# Fitting a minibinder to a helical face of a RidA family protein

A surface rich in small side chains poses a chemical problem: it offers little bulk to grip, and any polar group that a binder covers needs a partner to replace the water it loses. The site considered here, on a RidA family protein from Streptomyces laurentii, mixes alanines with polar and charged residues across helices and adjoining loops. The binder is a 75-residue miniprotein. All structures and binding effects below are computational predictions, with no experimental measurement behind them.

Target sequence: MTAKISRINPERLHQTPGYHHITVVEAGRTAYLAGQCPLDQEGGLVGPDSVDAQLDQIVANALTALAAVGARPEHVVRSVIYVRSDDRDVLGAAWARLTASALGPAFTSASTLLGVAQLGFSGQLAEVDLTVALPD

Starting binder: SLEDEVKEAAIEVVKDPELKEELAELIEEFREENGITEVEDVVQLTFKDDNGDRIILVIAEDYFALIAPGFSLVN

Here is the predicted structure of the unmutated complex.
Amino acid sequence: MTAKISRINPERLHQTPGYHHITVVEAGRTAYLAGQCPLDQEGGLVGPDSVDAQLDQIVANALTALAAVGARPEHVVRSVIYVRSDDRDVLGAAWARLTASALGPAFTSASTLLGVAQLGFSGQLAEVDLTVALPD
Amino acid sequence: SLEDEVKEAAIEVVKDPELKEELAELIEEFREENGITEVEDVVQLTFKDDNGDRIILVIAEDYFALIAPGFSLVN
């Protein structure tokens, strides 16, 4: 049985660019994914100095982690997007690339987009943290 | 090799997404050969096209995702 997920935008809150203000999940199993980083299978940084290349690798890694637990992007109920930048245009471009990607449905749930000074791996420009309501 | 055939077909799909069914058939053969039969089975293939652009193919038991610069496909 697929977990029931309701996405709600109350009329008295501002319109959103694809995410929902509220995501409600019925009781069931929850998976907390570690923040997905732009590293290849050997732990090497992909795309030095390229936010876009790093986001593409993050999308692949997130899809891999989701598949490993039998989930798909639409089962994501909370996302946090970290971008190493103080430039709002860079943040907006990251959002646009993620929402247009194969991981795009993950960003229809409750979501937060942040610019940060640093991330944990050398040269890392982005990270995506996902919480998943597992189907069944 | 079948993996090489899958990579070549994926490169062609990035150029022409209408070719996705040929890629899907090769991926099904790849799944069988590599034991991708359970929900938890997943493989990520990373390679470059003729222009040096990075292509990433995620293969799960019942879908695949193809990711390239300016291109994304789920099937």

Each variant is built on, and compared with, the best design so far, called the incumbent.

## V to E at position 58, Y to H at 63, V to Q at 74

This variant is predicted to bind far less tightly than the incumbent, and no reliable complex emerges. In the starting binder, V58 rests on target A60, Y63 on target A67 and R72, and V74 on target A102. All the replacements are more polar and probably suit these alanines poorly, though their effects cannot be separated.

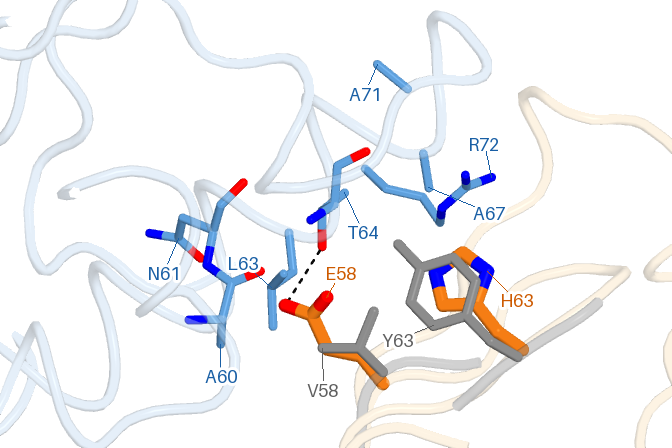
V to E at 58 and Y to H at 63 near target A60, A67 and R72, with old side chains gray, new ones orange and target residues blue. Here and below, any dashes link polar atoms that lie close in one sampled model; the text follows the consensus of the predictions, so the two can differ.

## R to F at position 54, A to R at 68

Modeling suggests that the binder loses affinity, and its placement becomes uncertain. Binder R54 lies against target V46 and hydrogen-bonds to target Q57, a bond phenylalanine cannot make. Binder A68 only grazes target D56 and R97, so an arginine there could meet both attraction and repulsion. Either substitution could be responsible.

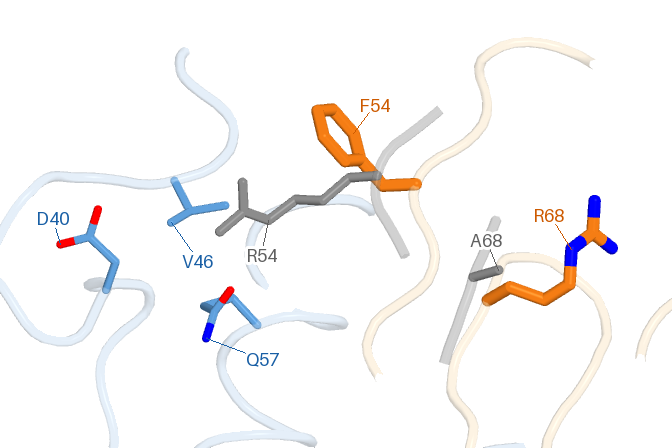
R to F at 54 and A to R at 68, with target D40, V46 and Q57.

## I to T at position 67

Carrying this substitution, the binder is predicted to be impaired in binding. Binder I67 covers target D56, V59 and A60, whereas threonine reaches only D56. New contacts from binder Q44 to target A60 and binder I56 to target D56 do not make up the difference. The patch appears to need isoleucine's larger nonpolar surface.

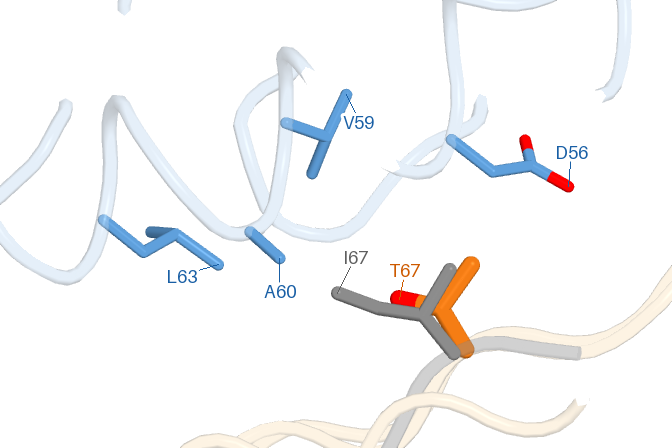
I to T at 67 beside target D56, V59, A60 and L63.

## Q to K at position 44, A to V at 65

The binder bearing this pair greatly underperforms the incumbent in the predictions, with no dependable binding mode. Binder Q44 hydrogen-bonds to target Q57, N61 and T64. Its amide both donates and accepts, while lysine only donates and adds a charge. Valine may also crowd the spot where binder A65 brushes target L63 and A102.

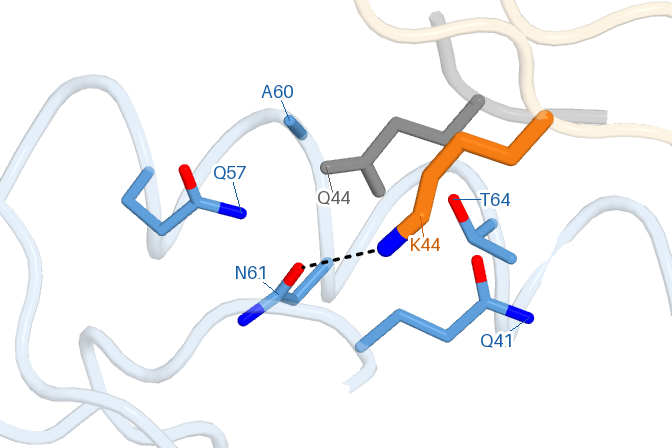
Q to K at 44 among target Q57, A60, N61 and T64.

## Q to R at position 44, R to D at 54, A to N at 65

With these substitutions, the modeled interaction is severely undermined and the binder finds no settled position. Arginine, like lysine, cannot accept hydrogen bonds as binder Q44 can. Aspartate is probably too short to bridge target V46 and Q57 as binder R54 does, and asparagine brings polarity near target L63. No single culprit can be named.

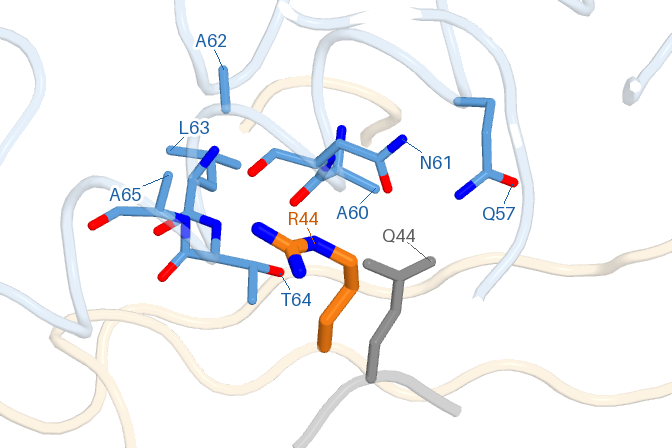
Q to R at 44, laid onto the earlier design's pose, with target Q57, N61 and T64.

## V to P at position 39

Taken alone, this variant is predicted to bind more tightly than the incumbent. Valine and proline both sit against target G70, so the contacts do not explain the gain. Proline restricts the backbone and may hold this binder loop in a suitable shape. P39 is carried forward.

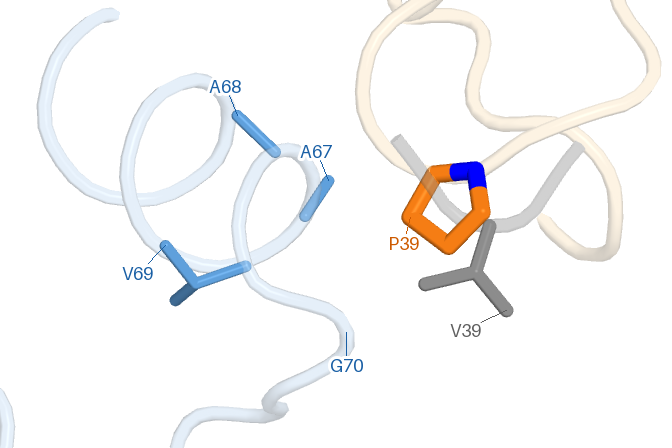
V to P at 39 beside target A68, V69 and G70.

## E to A at position 40, Y to F at 63

Modeling suggests a gain in affinity. Binder residue 40 only skims target A68 before and after, but sheds its charge. Binder F63 keeps the ring's contacts with target A67 and R72, and binder D62 gains a backbone hydrogen bond with R72. The credit cannot be divided, and both substitutions enter the incumbent.

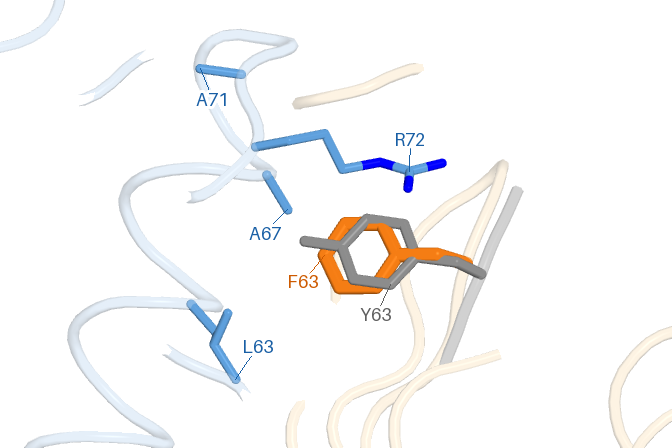
Y to F at 63 beside target L63, A67, A71 and R72.

## S to Y at position 72

With tyrosine here, predicted binding is essentially unchanged. Binder S72 touches target S101 and hydrogen-bonds to the backbone of target A102. Tyrosine gives up that bond but spreads over target A100, S101 and A102, apparently an even trade. The incumbent keeps serine.

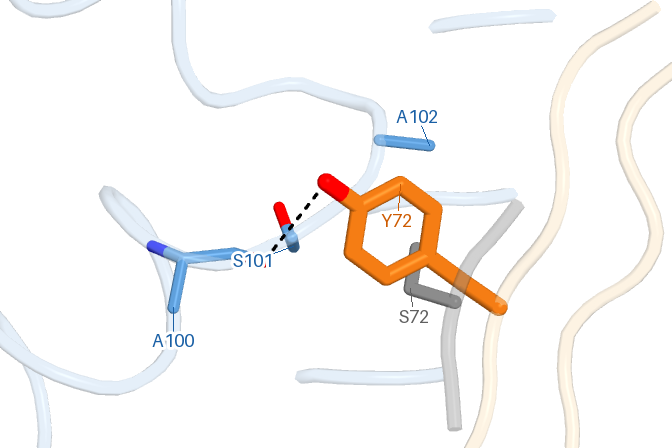
S to Y at 72 against target A100, S101 and A102.

## P to M at position 39, I to N at 56, V to L at 58

This variant is predicted to fall far short of the incumbent, and yields no trustworthy complex. Methionine removes the rigidity of binder P39, which now touches target A68 and G70. Asparagine makes binder position 56 polar where it covers target Q57 and A60, and leucine reshapes position 58, also over A60. Any of these could contribute.

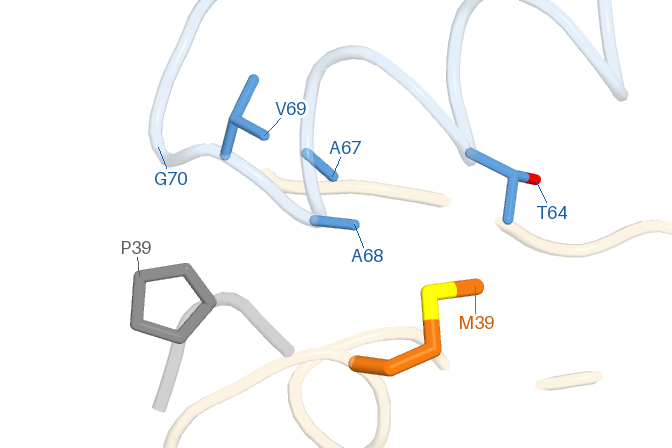
P to M at 39, laid onto the earlier design's pose, near target A68, V69 and G70.

## F to L at position 63

This single substitution badly undermines the computed interaction, leaving the binder without a clear placement. Binder F63, like tyrosine before it, lies against target A67 and R72. Leucine is also hydrophobic, so the likely loss is the broad aromatic face, which suits both an alanine methyl and an arginine side chain.

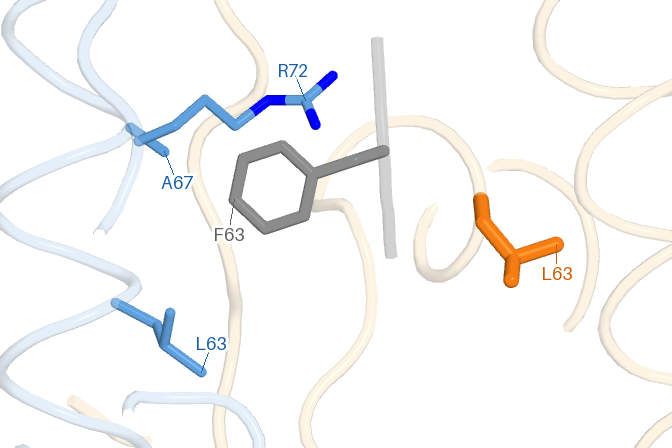
F to L at 63, laid onto the earlier design's pose, with target L63, A67 and R72.

## A to R at position 40, I to T at 56

This variant is expected to bind much more weakly than the incumbent. Binder R40 reaches target A68 and V69 but comes close to target R29, where repulsion is plausible. Binder T56 keeps target A60 and loses Q57. Binder P39 also leaves target G70, and the backbone bond between binder D62 and target R72 disappears. Added contact at one position need not help the whole interface.

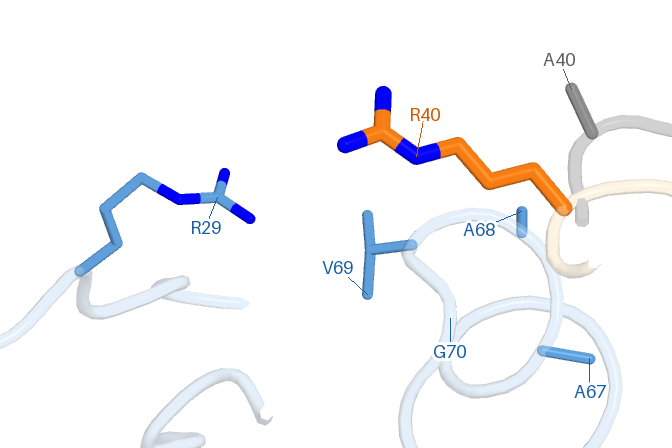
A to R at 40 near target R29, A68, V69 and G70.

## I to L at position 56

Modeling suggests that the binder retains its affinity. Leucine preserves the contacts with target Q57 and A60 and adds target D56. Nonpolar bulk of this size seems to serve with either branching pattern. The incumbent keeps I56.

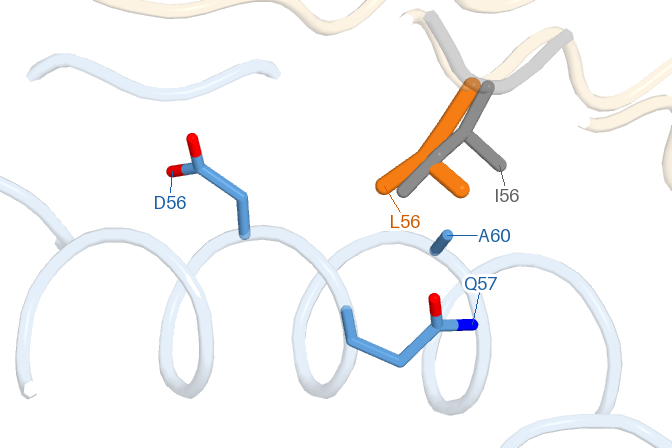
I to L at 56 against target D56, Q57 and A60.

## F to Y at position 63, S to Y at 72

Carrying both tyrosines, the binder is expected to be about unchanged in binding. Binder Y63 still meets target A67 and R72, although binder D62 loses its backbone bond with R72. Binder Y72 replaces serine's hydrogen bond with packing against target S101 and A102. Both rings seem tolerated, but the incumbent stands.

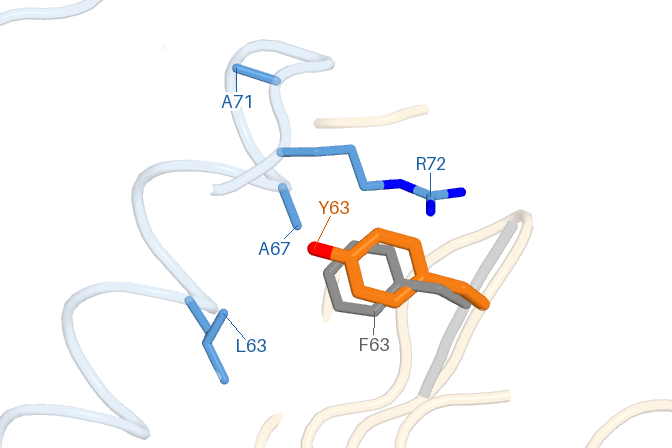
F to Y at 63 beside target L63, A67, A71 and R72.

## D to N at position 62

The binder bearing asparagine performs like the incumbent in the predictions. Binder D62 has a salt bridge and a backbone hydrogen bond with target R72, while N62 hardly reaches it. These interactions seem to add little, perhaps because water competes for the same groups. D62 stays.

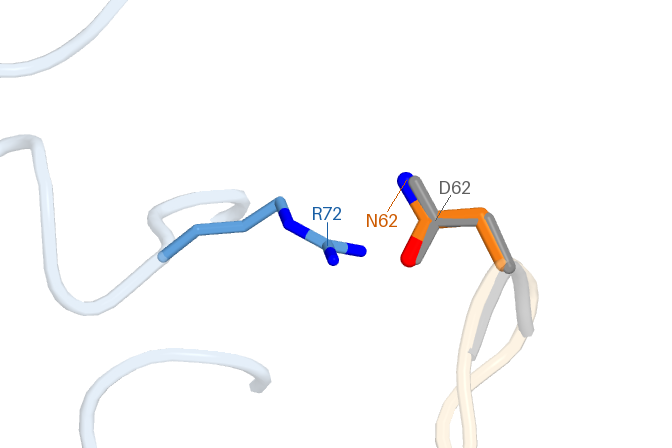
D to N at 62 next to target R72.

## T to A at position 46, F to Y at 63, S to Y at 72

With these substitutions, the predicted interaction is reinforced. Binder Y63 again meets target A67 and R72, binder Y72 meets target S101 and A102, and the backbone bond of binder D62 is again lost. The tyrosines were neutral together on this same incumbent, which points to A46 as the deciding difference.

Neither threonine nor alanine at binder position 46 touches the target steadily, so the effect is probably indirect. Binder V58 now reaches target T64, hinting that the strands settle differently. All three substitutions are carried forward.

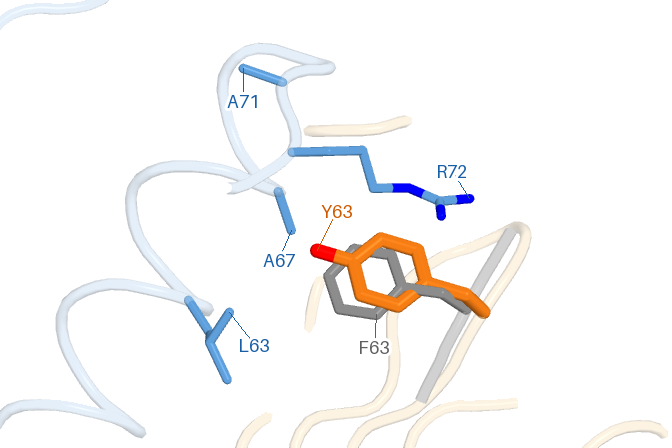
F to Y at 63 with target L63, A67, A71 and R72.

## R to H at position 54, A to I at 68, P to S at 69

This variant is predicted to bind far less tightly than the incumbent. Binder H54 loses arginine's contacts with target V46 and Q57, and binder V58 parts from target T64. Binder I68 remains marginal to target D56, as does binder S69 to D56 and R97. The shorter side chain at 54 is a plausible cause, though added bulk at 68 or a looser loop may matter too.

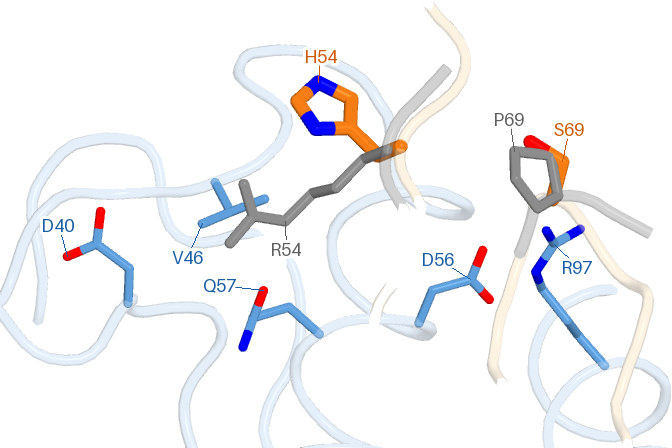
R to H at 54 and P to S at 69, with target V46, D56, Q57 and R97.

## A to Y at position 40, I to R at 56, P to Q at 69

Modeling suggests a large loss of affinity, despite new contacts. Binder Y40 covers target A68, V69 and G70, while binder Q44 gains target A60 and binder Y72 gains target A100. Binder R56 keeps isoleucine's contacts and hydrogen-bonds to target Q57, but binder R54 loses its own bond there, suggesting competition. Binder I67 also leaves target D56, and Q69 only brushes target R97. No substitution is isolated.

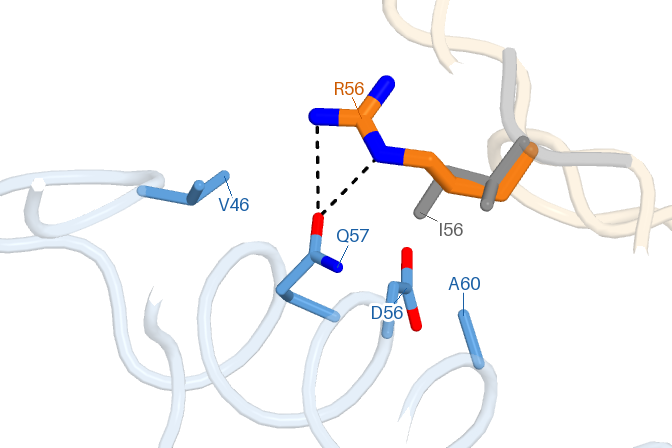
I to R at 56 near target V46, D56, Q57 and A60.

## Y to F at position 63, I to T at 67, Y to F at 72

Carrying these substitutions, the binder is predicted to be heavily impaired. Binder F63 keeps target A67 and R72, and binder F72 shifts from target S101 and A102 to A100 and S101. Binder T67 again gives up target V59 and A60. It was unfavorable alone and is the leading suspect, though the phenylalanines may contribute.

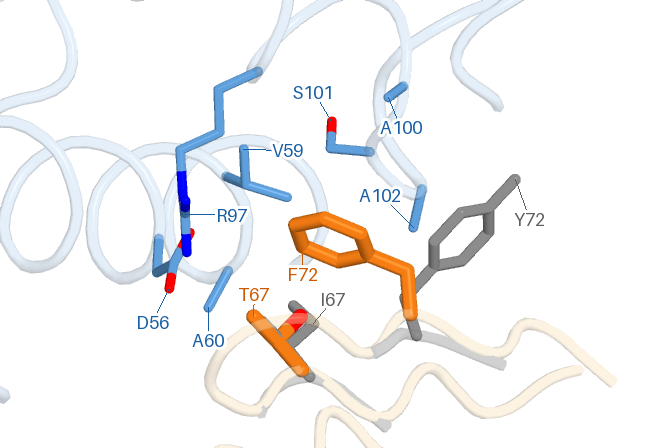
Y to F at 72 and I to T at 67, with target D56, V59, A60, A100, S101 and A102.

## The resulting binder

The best design differs from the start by V to P at position 39, E to A at 40, T to A at 46 and S to Y at 72, with position 63 back at tyrosine. It is predicted to bind far better than the starting design, through a confidently modeled interface.

Final binder: SLEDEVKEAAIEVVKDPELKEELAELIEEFREENGITEPADVVQLAFKDDNGDRIILVIAEDYFALIAPGFYLVN

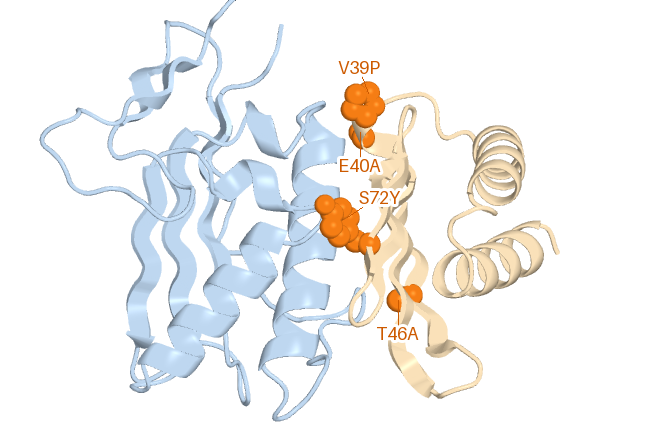
The whole final complex, with the target pale blue, the binder pale orange and side chains that differ from the start as orange spheres.

## What this target wants

The predictions favor nonpolar strand residues laid along the target helix running from D56 to V69. Binder I67 covers target V59 and A60, with isoleucine or leucine at binder position 56 and valines at 42 and 58 completing the surface. Position 63 favors an aromatic ring, phenylalanine or tyrosine, against target A67 and R72. Binder Q44 and R54 supply hydrogen bonds around target Q57 and seem worth keeping, although they were only replaced alongside other residues.

At the margins, the predictions favor proline at binder position 39 and, in the two-tyrosine background, alanine at 46. Alanine at 40 accompanies a gain, position 72 accepts serine or tyrosine beside V74, and the salt bridge from position 62 appears optional.

The clearest things to avoid are leucine at binder position 63 and threonine at 67. Evidence from combined substitutions also argues against polar or charged residues over target A60, a positive charge at binder position 44, and bulky residues at 40, especially arginine near target R29.